Designing a minibinder for NADH dehydrogenase subunit C

How can a small helical protein complement a surface that mixes greasy side chains, charged groups and exposed backbone? This site on NADH dehydrogenase subunit C, from the TACK group, spreads all three across its strands, helices and loops.

The target sequence is: MRIEDLKIKIEDELKGIAEISVREPNVIDVKVSRDKIVEVAEKLKRMGFDHVKSVTAVDYPGERFEVVYVASSYEASLSYFLVSLRTSLPYDDPRMSSLLSVWPSVLYQEHEEHDLMGIEFEGNPRMGERLLLPESYEGIPPLRKEFKVRVEGIDA

The starting binder, with 87 residues, is: DKEKLKELFVEILVLLMQGYNNPKAYAPPIKKLVDEAIELLEKDDDKDSYLNKNLRIAIKFFRYYYLGEDYDEDDYDDLRFYGEMFQ

A model of the two together, with the target as the first chain:
Amino acid sequence: MRIEDLKIKIEDELKGIAEISVREPNVIDVKVSRDKIVEVAEKLKRMGFDHVKSVTAVDYPGERFEVVYVASSYEASLSYFLVSLRTSLPYDDPRMSSLLSVWPSVLYQEHEEHDLMGIEFEGNPRMGERLLLPESYEGIPPLRKEFKVRVEGIDA
Amino acid sequence: DKEKLKELFVEILVLLMQGYNNPKAYAPPIKKLVDEAIELLEKDDDKDSYLNKNLRIAIKFFRYYYLGEDYDEDDYDDLRFYGEMFQ
């Protein structure tokens, strides 16, 4: 299957609720609002994107956060392709529904982004404890770009 | 111990973010932290923990992006999507 054929199939399934584009030779970017992301994730899973390789959050200071789920497939016809499922969150309300109900593998990956970026994933049971932050950590989520450390010999 | 590894992981990630657009200047201070982290990872009993795995990915990203070293093709997806975090 060519990536252009996959794009058309995804567009047909998601028409009207997501923006689809091709990035690099094997990535389909799927942009969707946070109120539709569970529905889109369920559709992608039914199409064969059956696990998530990574969850990341991107900080656009004072504007928004973007949360990215990179989904892939164990099916031979789809195993070359990746779907980058993306949603934006308001900077003053960085929360969304957890995708745990769709992909169980996101349990710890969502927890990581909660620790490091301060994203709330409603329905993930891990949101009440720290995974990667030391117990003594006191501060804002440390991967937010406003968090700065002085490095000797460098203009901050 | 696990608390020290978490401290190093956070410090490394913060500097990977801060130095993303100035990798030559940030490579030496990050390398000091990475060298310490490697030493602790060799002693860590929990080789399969989520922390251990993610610290190893961060170290590979540092070597690739900051030091310009070749990467294992099996790591390509991890490295390219890991770098999106810092943009």
């Amino acid at each position: 299957m060519r990536i252009e054929d996959l794009k058309i199939k995804i567009e047909d399934e998601l028409k009207g609720i997501a923006e689809i584009s091709v990035r690099e030779p094997n990535v389909i970017d799927v942009k969707v609002s946070r109120d539709k992301i569970v529905e889109v994730a369920e559709k992608l899973k039914r199409m064969g994107f059956d696990h998530v390789k990574s969850v990341t959050a991107v900080d656009y200071p004072g504007e928004r956060f973007e949360v990215v789920y990179v989904a892939s497939s164990y099916e031979a016809s789809l195993s070359y392709f990746l779907v980058s499922l993306r949603t934006s969150l308001p900077y003053d309300d960085p929360r969304m529904s957890s995708l745990l109900s769709v992909w169980p593998s996101v349990l710890y990956q969502e927890h990581e982004e909660h620790d490091l970026m301060g994203i709330e994933f409603e329905g993930n049971p891990r949101m009440g404890e720290r995974l990667l932050l030391p117990e003594s950590y006191e501060g804002i989520p440390p991967l937010r770009k406003e968090f700065k450390v002085r490095v000797e010999g460098i203009d901050a | 111990d696990k608390e020290k590894l978490k401290e190093l992981f956070v410090e490394i990630l913060v500097l990977l973010m801060q130095g993303y657009n100035n990798p030559k200047a940030y490579a030496p201070p990050i390398k000091k932290l990475v060298d310490e982290a490697i030493e602790l990872l060799e002693k860590d009993d929990d080789k399969d923990s989520y922390l251990n795995k993610n610290l190893r990915i961060a170290i590979k990203f540092f070597r690739y992006y900051y030091l310009g070293e070749d990467y294992d093709e099996d790591d390509y997806d991890d490295l390219r999507f890991y770098g999106e975090m810092f943009q």

The binder's first two helices follow the target's loops between Leu132 and Ile154, its third reaches target Glu112, and its fourth lies against the strands. None of these binders has been made or assayed, so all structures and outcomes are predictions. Each design carries substitutions in the binder and is compared with the template, the best design so far.

1. What does tyrosine in place of Gln18 do? Predicted affinity falls. In the first helix, glutamine rests against target Lys148 and Val149 and hydrogen-bonds to the Val149 backbone. Tyrosine still touches Val149 but leaves Lys148 and bonds to the target's Phe147 backbone, apparently a poorer arrangement. Binder Asp77 also loses its salt bridge to target Lys53.

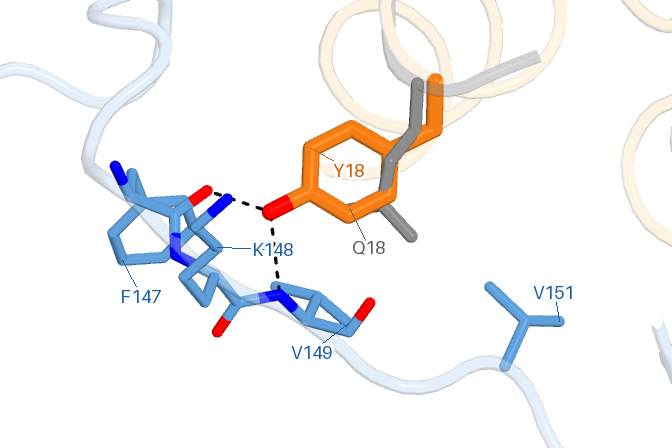
Tyrosine (orange) in place of Gln18 (gray), with target Phe147, Lys148 and Val149 (blue). In every panel, a dashed line is a polar contact in that particular model; the text goes by what most predictions agree on, which may be fewer bonds.

2. How does serine in place of Pro29 fare? It underperforms in silico. The proline ring, in the second helix, lies against target Val151, which serine only grazes. A small polar side chain probably covers this hydrophobic spot less well.

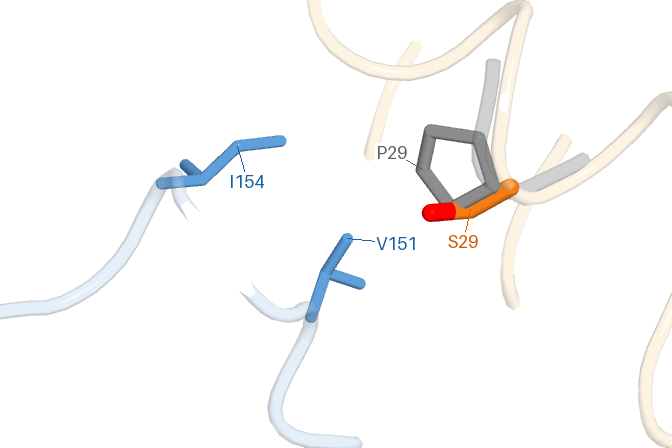
Serine in place of Pro29, with target Val151 and Ile154.

3. What follows from glutamate in place of Gln18 and aspartate in place of Arg80? Predicted affinity falls sharply. In the template, Gln18 bonds to the target's Val149 backbone and Arg80, in the fourth helix, to target Asn26. The new design cannot be placed reliably, so contacts cannot explain the loss or divide the blame.

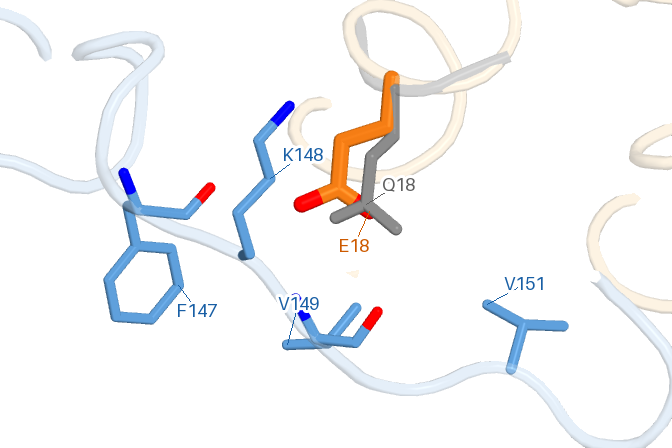
Glutamate in place of Gln18, overlaid on the template's pose, with target Lys148 and Val149.

4. What about serine in place of Gln18 with histidine in place of Phe81? The design underperforms by a wide margin in silico, and its position on the target is uncertain. Serine may be too short for glutamine's backbone bond, while histidine may be too polar for target Val70 and Leu82, where Phe81 sits.

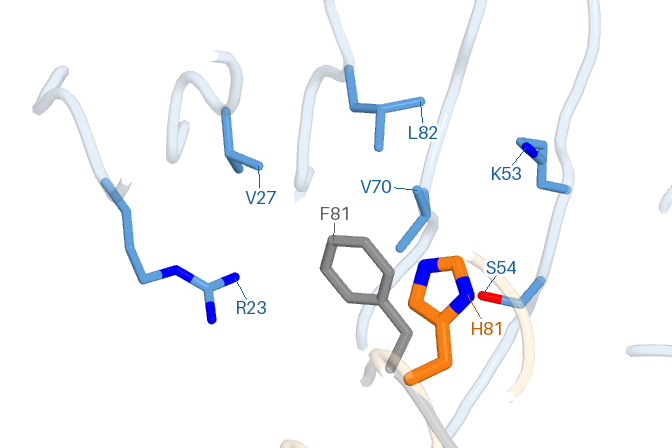
Histidine in place of Phe81, overlaid on the template's pose, with target Val27, Val70 and Leu82.

5. How do isoleucine in place of Pro29 and alanine in place of Glu84 compare with the template? Together they lower predicted affinity. Isoleucine keeps the contact with target Val151. Alanine, however, gives up salt bridges to target Arg23 and Arg86 and merely brushes Thr56 and Val58, and binder Arg80 loses its hydrogen bond. The missing charge pairing is the likelier cause, though it is not isolated.

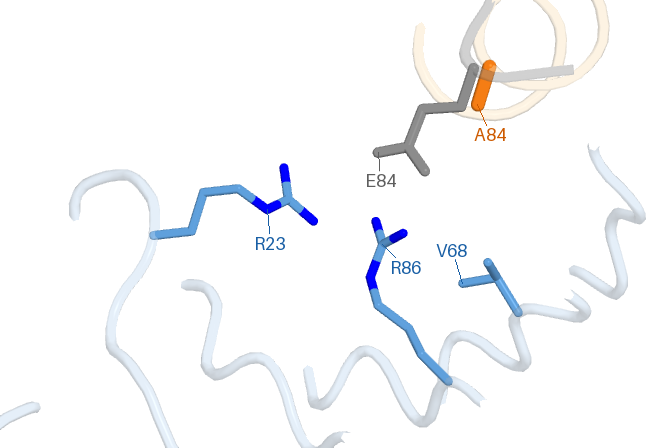
Alanine in place of Glu84, with target Arg23 and Arg86.

6. What happens in the third helix with tryptophan in place of Tyr50 and glutamate in place of Leu51? Predicted affinity falls steeply. Tyr50 nestles among target Tyr108, Gln109, Glu112, Leu131 and Leu132, hydrogen-bonding to Glu112. Tryptophan, bulkier and without the hydroxyl, retains only Tyr108 and Leu131, while glutamate abandons leucine's hydrophobic contact with Leu132. Binder Phe81 also leaves its usual partners. Either substitution could be responsible.

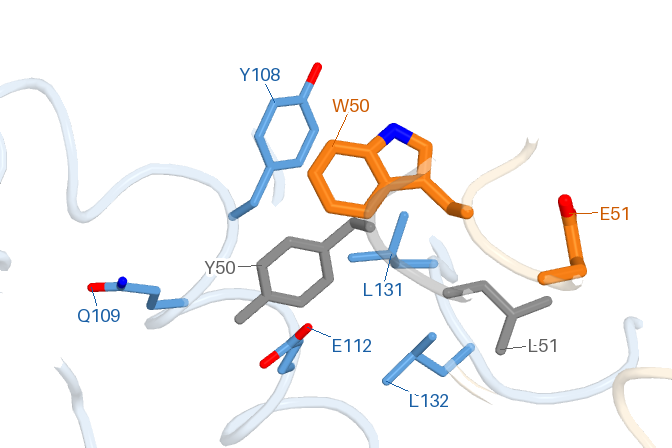
Tryptophan in place of Tyr50 and glutamate in place of Leu51, with target Tyr108, Glu112, Leu131 and Leu132.

7. What comes of isoleucine in place of Leu15 and methionine in place of Gln18? The pair underperforms heavily in silico. Leu15 only skims target Val151, whereas Gln18 makes a backbone hydrogen bond that methionine cannot reproduce. That suggests a cause, but no dependable model of the complex emerges to check it.

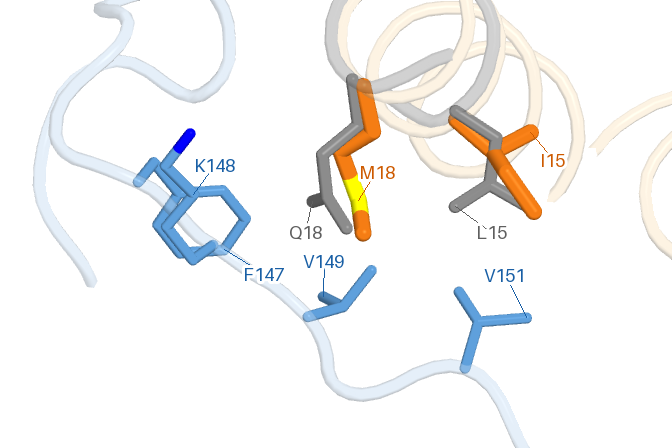
Isoleucine in place of Leu15 and methionine in place of Gln18, overlaid on the template's pose, with target Val149 and Val151.

8. How does the design respond to phenylalanine in place of Leu51 and tryptophan in place of Tyr76? Its predicted affinity falls. Phenylalanine still meets target Leu132, and neither residue at position 76 holds a lasting contact. Binder Glu3 gains hydrogen bonds to target Ser136, but binder Tyr50 loses target Gln109 and Leu132, perhaps crowded by its larger neighbor.

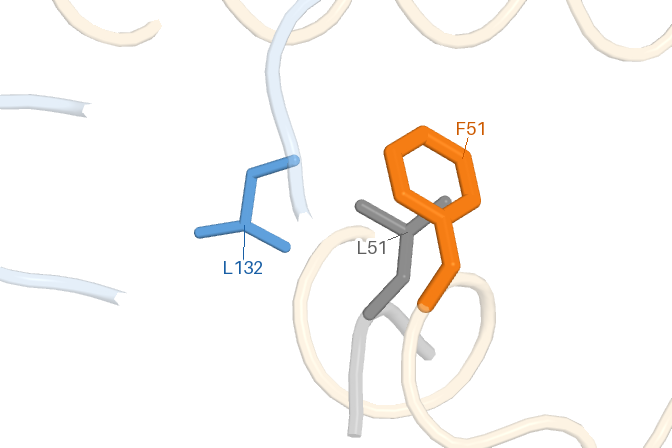
Phenylalanine in place of Leu51, with target Leu132.

9. What is the effect of glutamate in place of Asp77? The design underperforms in silico. Aspartate forms a salt bridge with target Lys53, which glutamate hardly contacts despite its identical charge. The extra length may unsettle the fourth helix, since binder Arg80, Phe81 and Glu84 lose contacts with target Asn26, Leu82 and Arg23, respectively. The starting design is still the template.

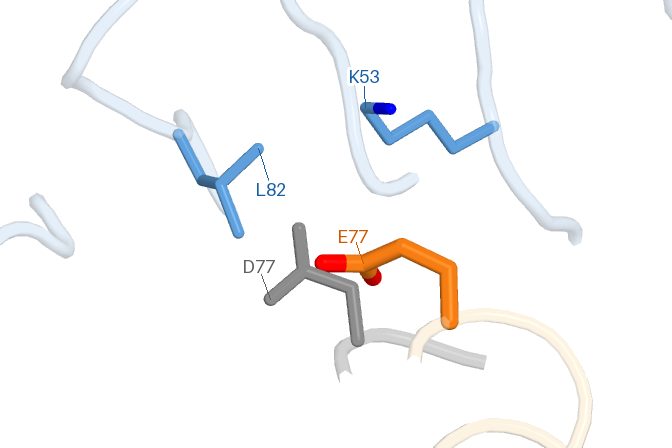
Glutamate in place of Asp77, with target Lys53 and Leu82.

10. What does arginine in place of Met17 do? Predicted affinity rises. Methionine, in the first helix, lies against target Leu143 and Lys145. Arginine preserves that packing and adds hydrogen bonds to the target backbone at Pro142, Leu143, Arg144 and Phe147. Its guanidinium group probably suits the loop's carbonyl oxygens. This design becomes the template.

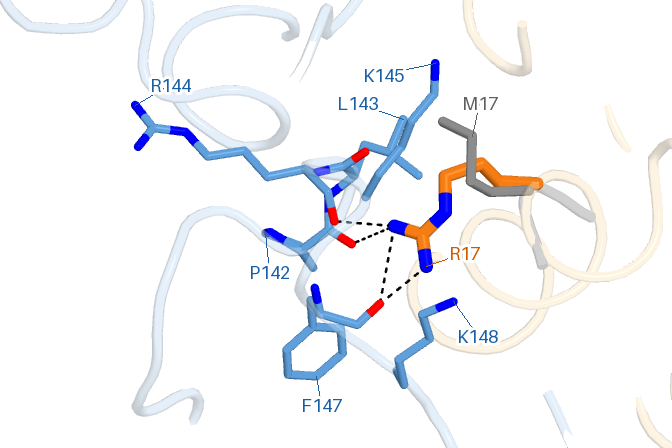
Arginine in place of Met17, with target Pro142, Leu143, Arg144, Lys145 and Phe147.

11. How do proline in place of Ala25 and asparagine in place of Asp77 fare? Predicted affinity is essentially unchanged. Proline touches target Ile154 as alanine does, and asparagine touches target Leu82 as aspartate does in this template. The similar contacts fit the similar outcome, and neither substitution is kept.

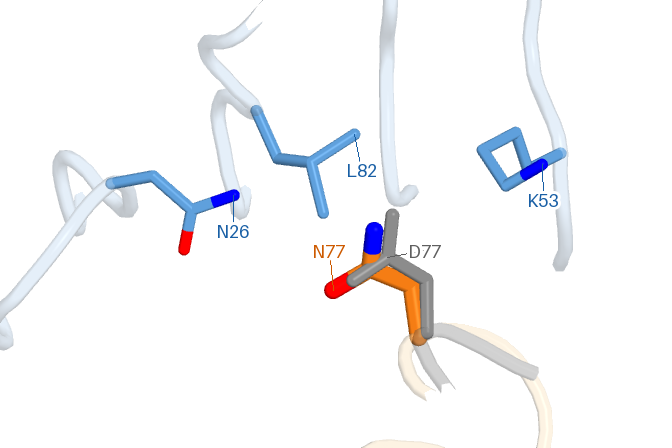
Asparagine in place of Asp77, with target Asn26, Lys53 and Leu82.

12. What follows from glutamate in place of Lys24 and arginine in place of Met85? The design outperforms the template in silico. Position 24 has no persistent target contact either way. At position 85, arginine keeps methionine's contact with target Thr56 and adds salt bridges to target Glu112 and Glu113. This charge pairing plausibly explains the gain, although it is not tested alone. Both substitutions carry forward.

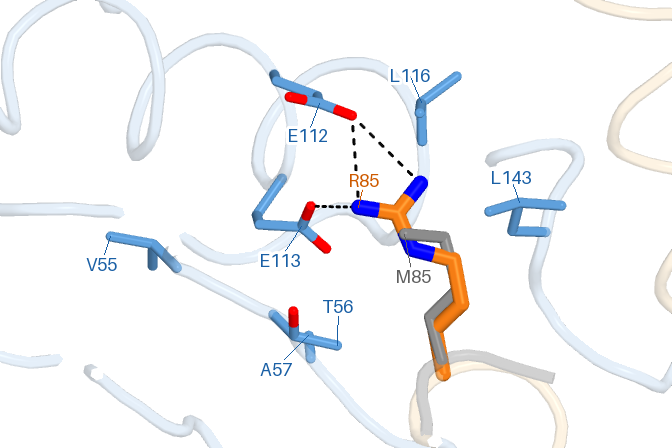
Arginine in place of Met85, with target Thr56, Glu112 and Glu113.

13. What about leucine in place of Glu11 with glutamate in place of Asn54? Predicted affinity rises, and both join the template. Glu11 has no stable target partner, whereas leucine reaches target Val149. Glu54 presses against target Glu112, which asparagine only grazes, bringing like charges together. The hydrophobic gain may outweigh that repulsion, but the separate effects are unknown.

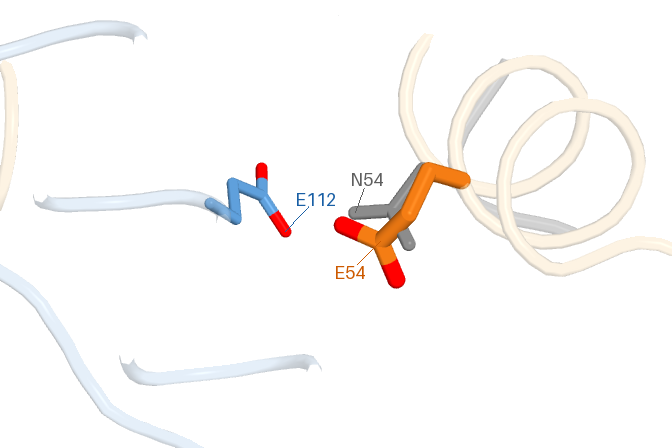
Glutamate in place of Asn54, with target Glu112.

14. How does tyrosine in place of Leu13 compare? It underperforms in silico and is dropped. Tyrosine retains leucine's contact with target Leu143, adds target Leu116 and hydrogen-bonds to target Glu112. These added contacts do not explain the decline.

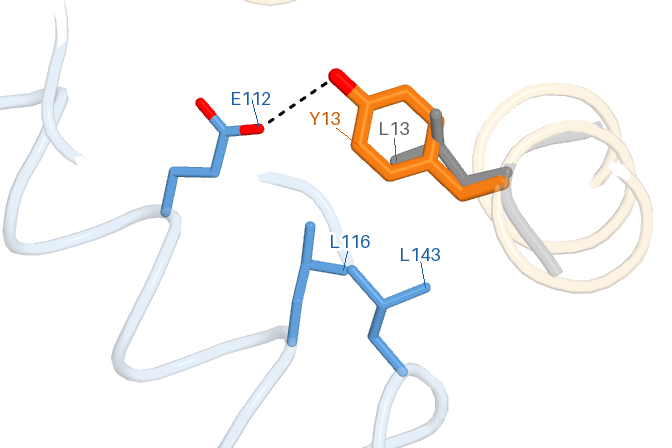
Tyrosine in place of Leu13, with target Glu112, Leu116 and Leu143.

15. What happens with tryptophan in place of both Val14 and Tyr26? Predicted affinity falls far below the template's. Valine fits among target Pro142, Phe147 and Val149. Its replacement leaves Pro142, extends to target Lys148 and Val151 and bonds to the Phe147 backbone, while binder Arg17 loses its bond to Pro142. Position 26 keeps touching target Ile154, so excess bulk at position 14 is the likelier, though unproven, cause.

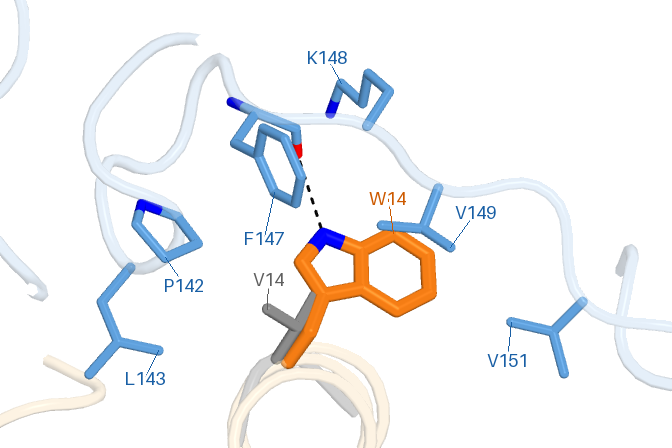
Tryptophan in place of Val14, with target Pro142, Phe147, Lys148, Val149 and Val151.

16. What comes of asparagine in place of Asp77 and glutamate in place of Arg80? The design roughly matches the template in silico and is not adopted. Asparagine keeps target Leu82 but loses the salt bridge this template makes to target Lys53, and glutamate drops the bond to target Asn26. Binder Asp78 now pairs with Lys53, which may compensate.

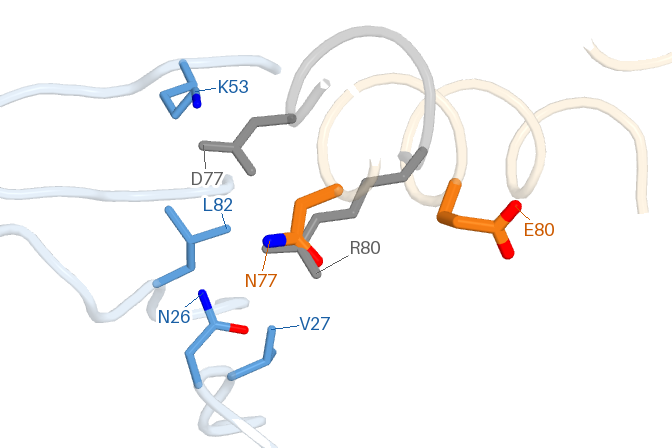
Asparagine in place of Asp77 and glutamate in place of Arg80, with target Asn26, Lys53 and Leu82.

The best overall is design 13, which far outperforms the starting binder in silico. It carries Leu11, Arg17, Glu24, Glu54 and Arg85.

Its sequence is: DKEKLKELFVLILVLLRQGYNNPEAYAPPIKKLVDEAIELLEKDDDKDSYLNKELRIAIKFFRYYYLGEDYDEDDYDDLRFYGERFQ

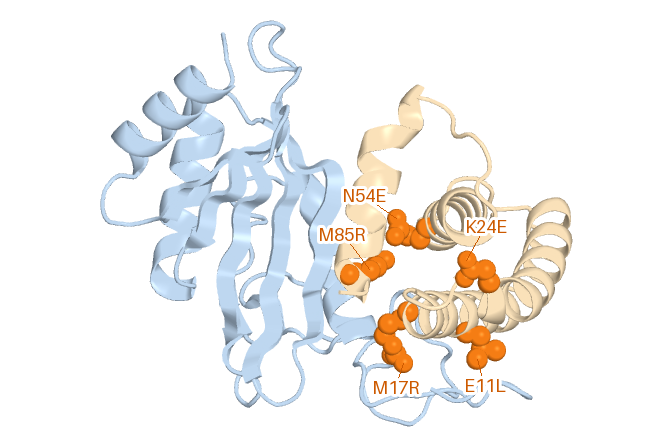
The final complex, with the target pale blue, the binder pale orange and the side chains that differ from the start as orange spheres.

What does this target want from a binder? Along its loops, the predictions favor hydrogen bonds to the backbone, surrounded by modestly sized hydrophobic side chains. Binder Arg17 is the only gain traced to a single substitution, and every design that replaces Gln18 underperforms in silico. Binder Leu13, Val14 and Pro29 supply the packing, probably helped by Leu11. In the third helix, the models prefer Tyr50 beside Leu51, together covering target Leu132.

In the fourth helix, the predictions favor complementary charges beside a nonpolar ring: Glu84 for target Arg23 and Arg86, Arg85 for target Glu112 and Glu113, and Phe81 for target Val70 and Leu82. These preferences all rest on paired substitutions. Binder position 77 tolerates asparagine but appears to resist the longer glutamate, and Arg80 seems replaceable in at least one setting.

The predictions argue against large aromatic rings at binder positions 13 and 14, polar replacements at hydrophobic contacts, and the assumption that more contacts must make a better design.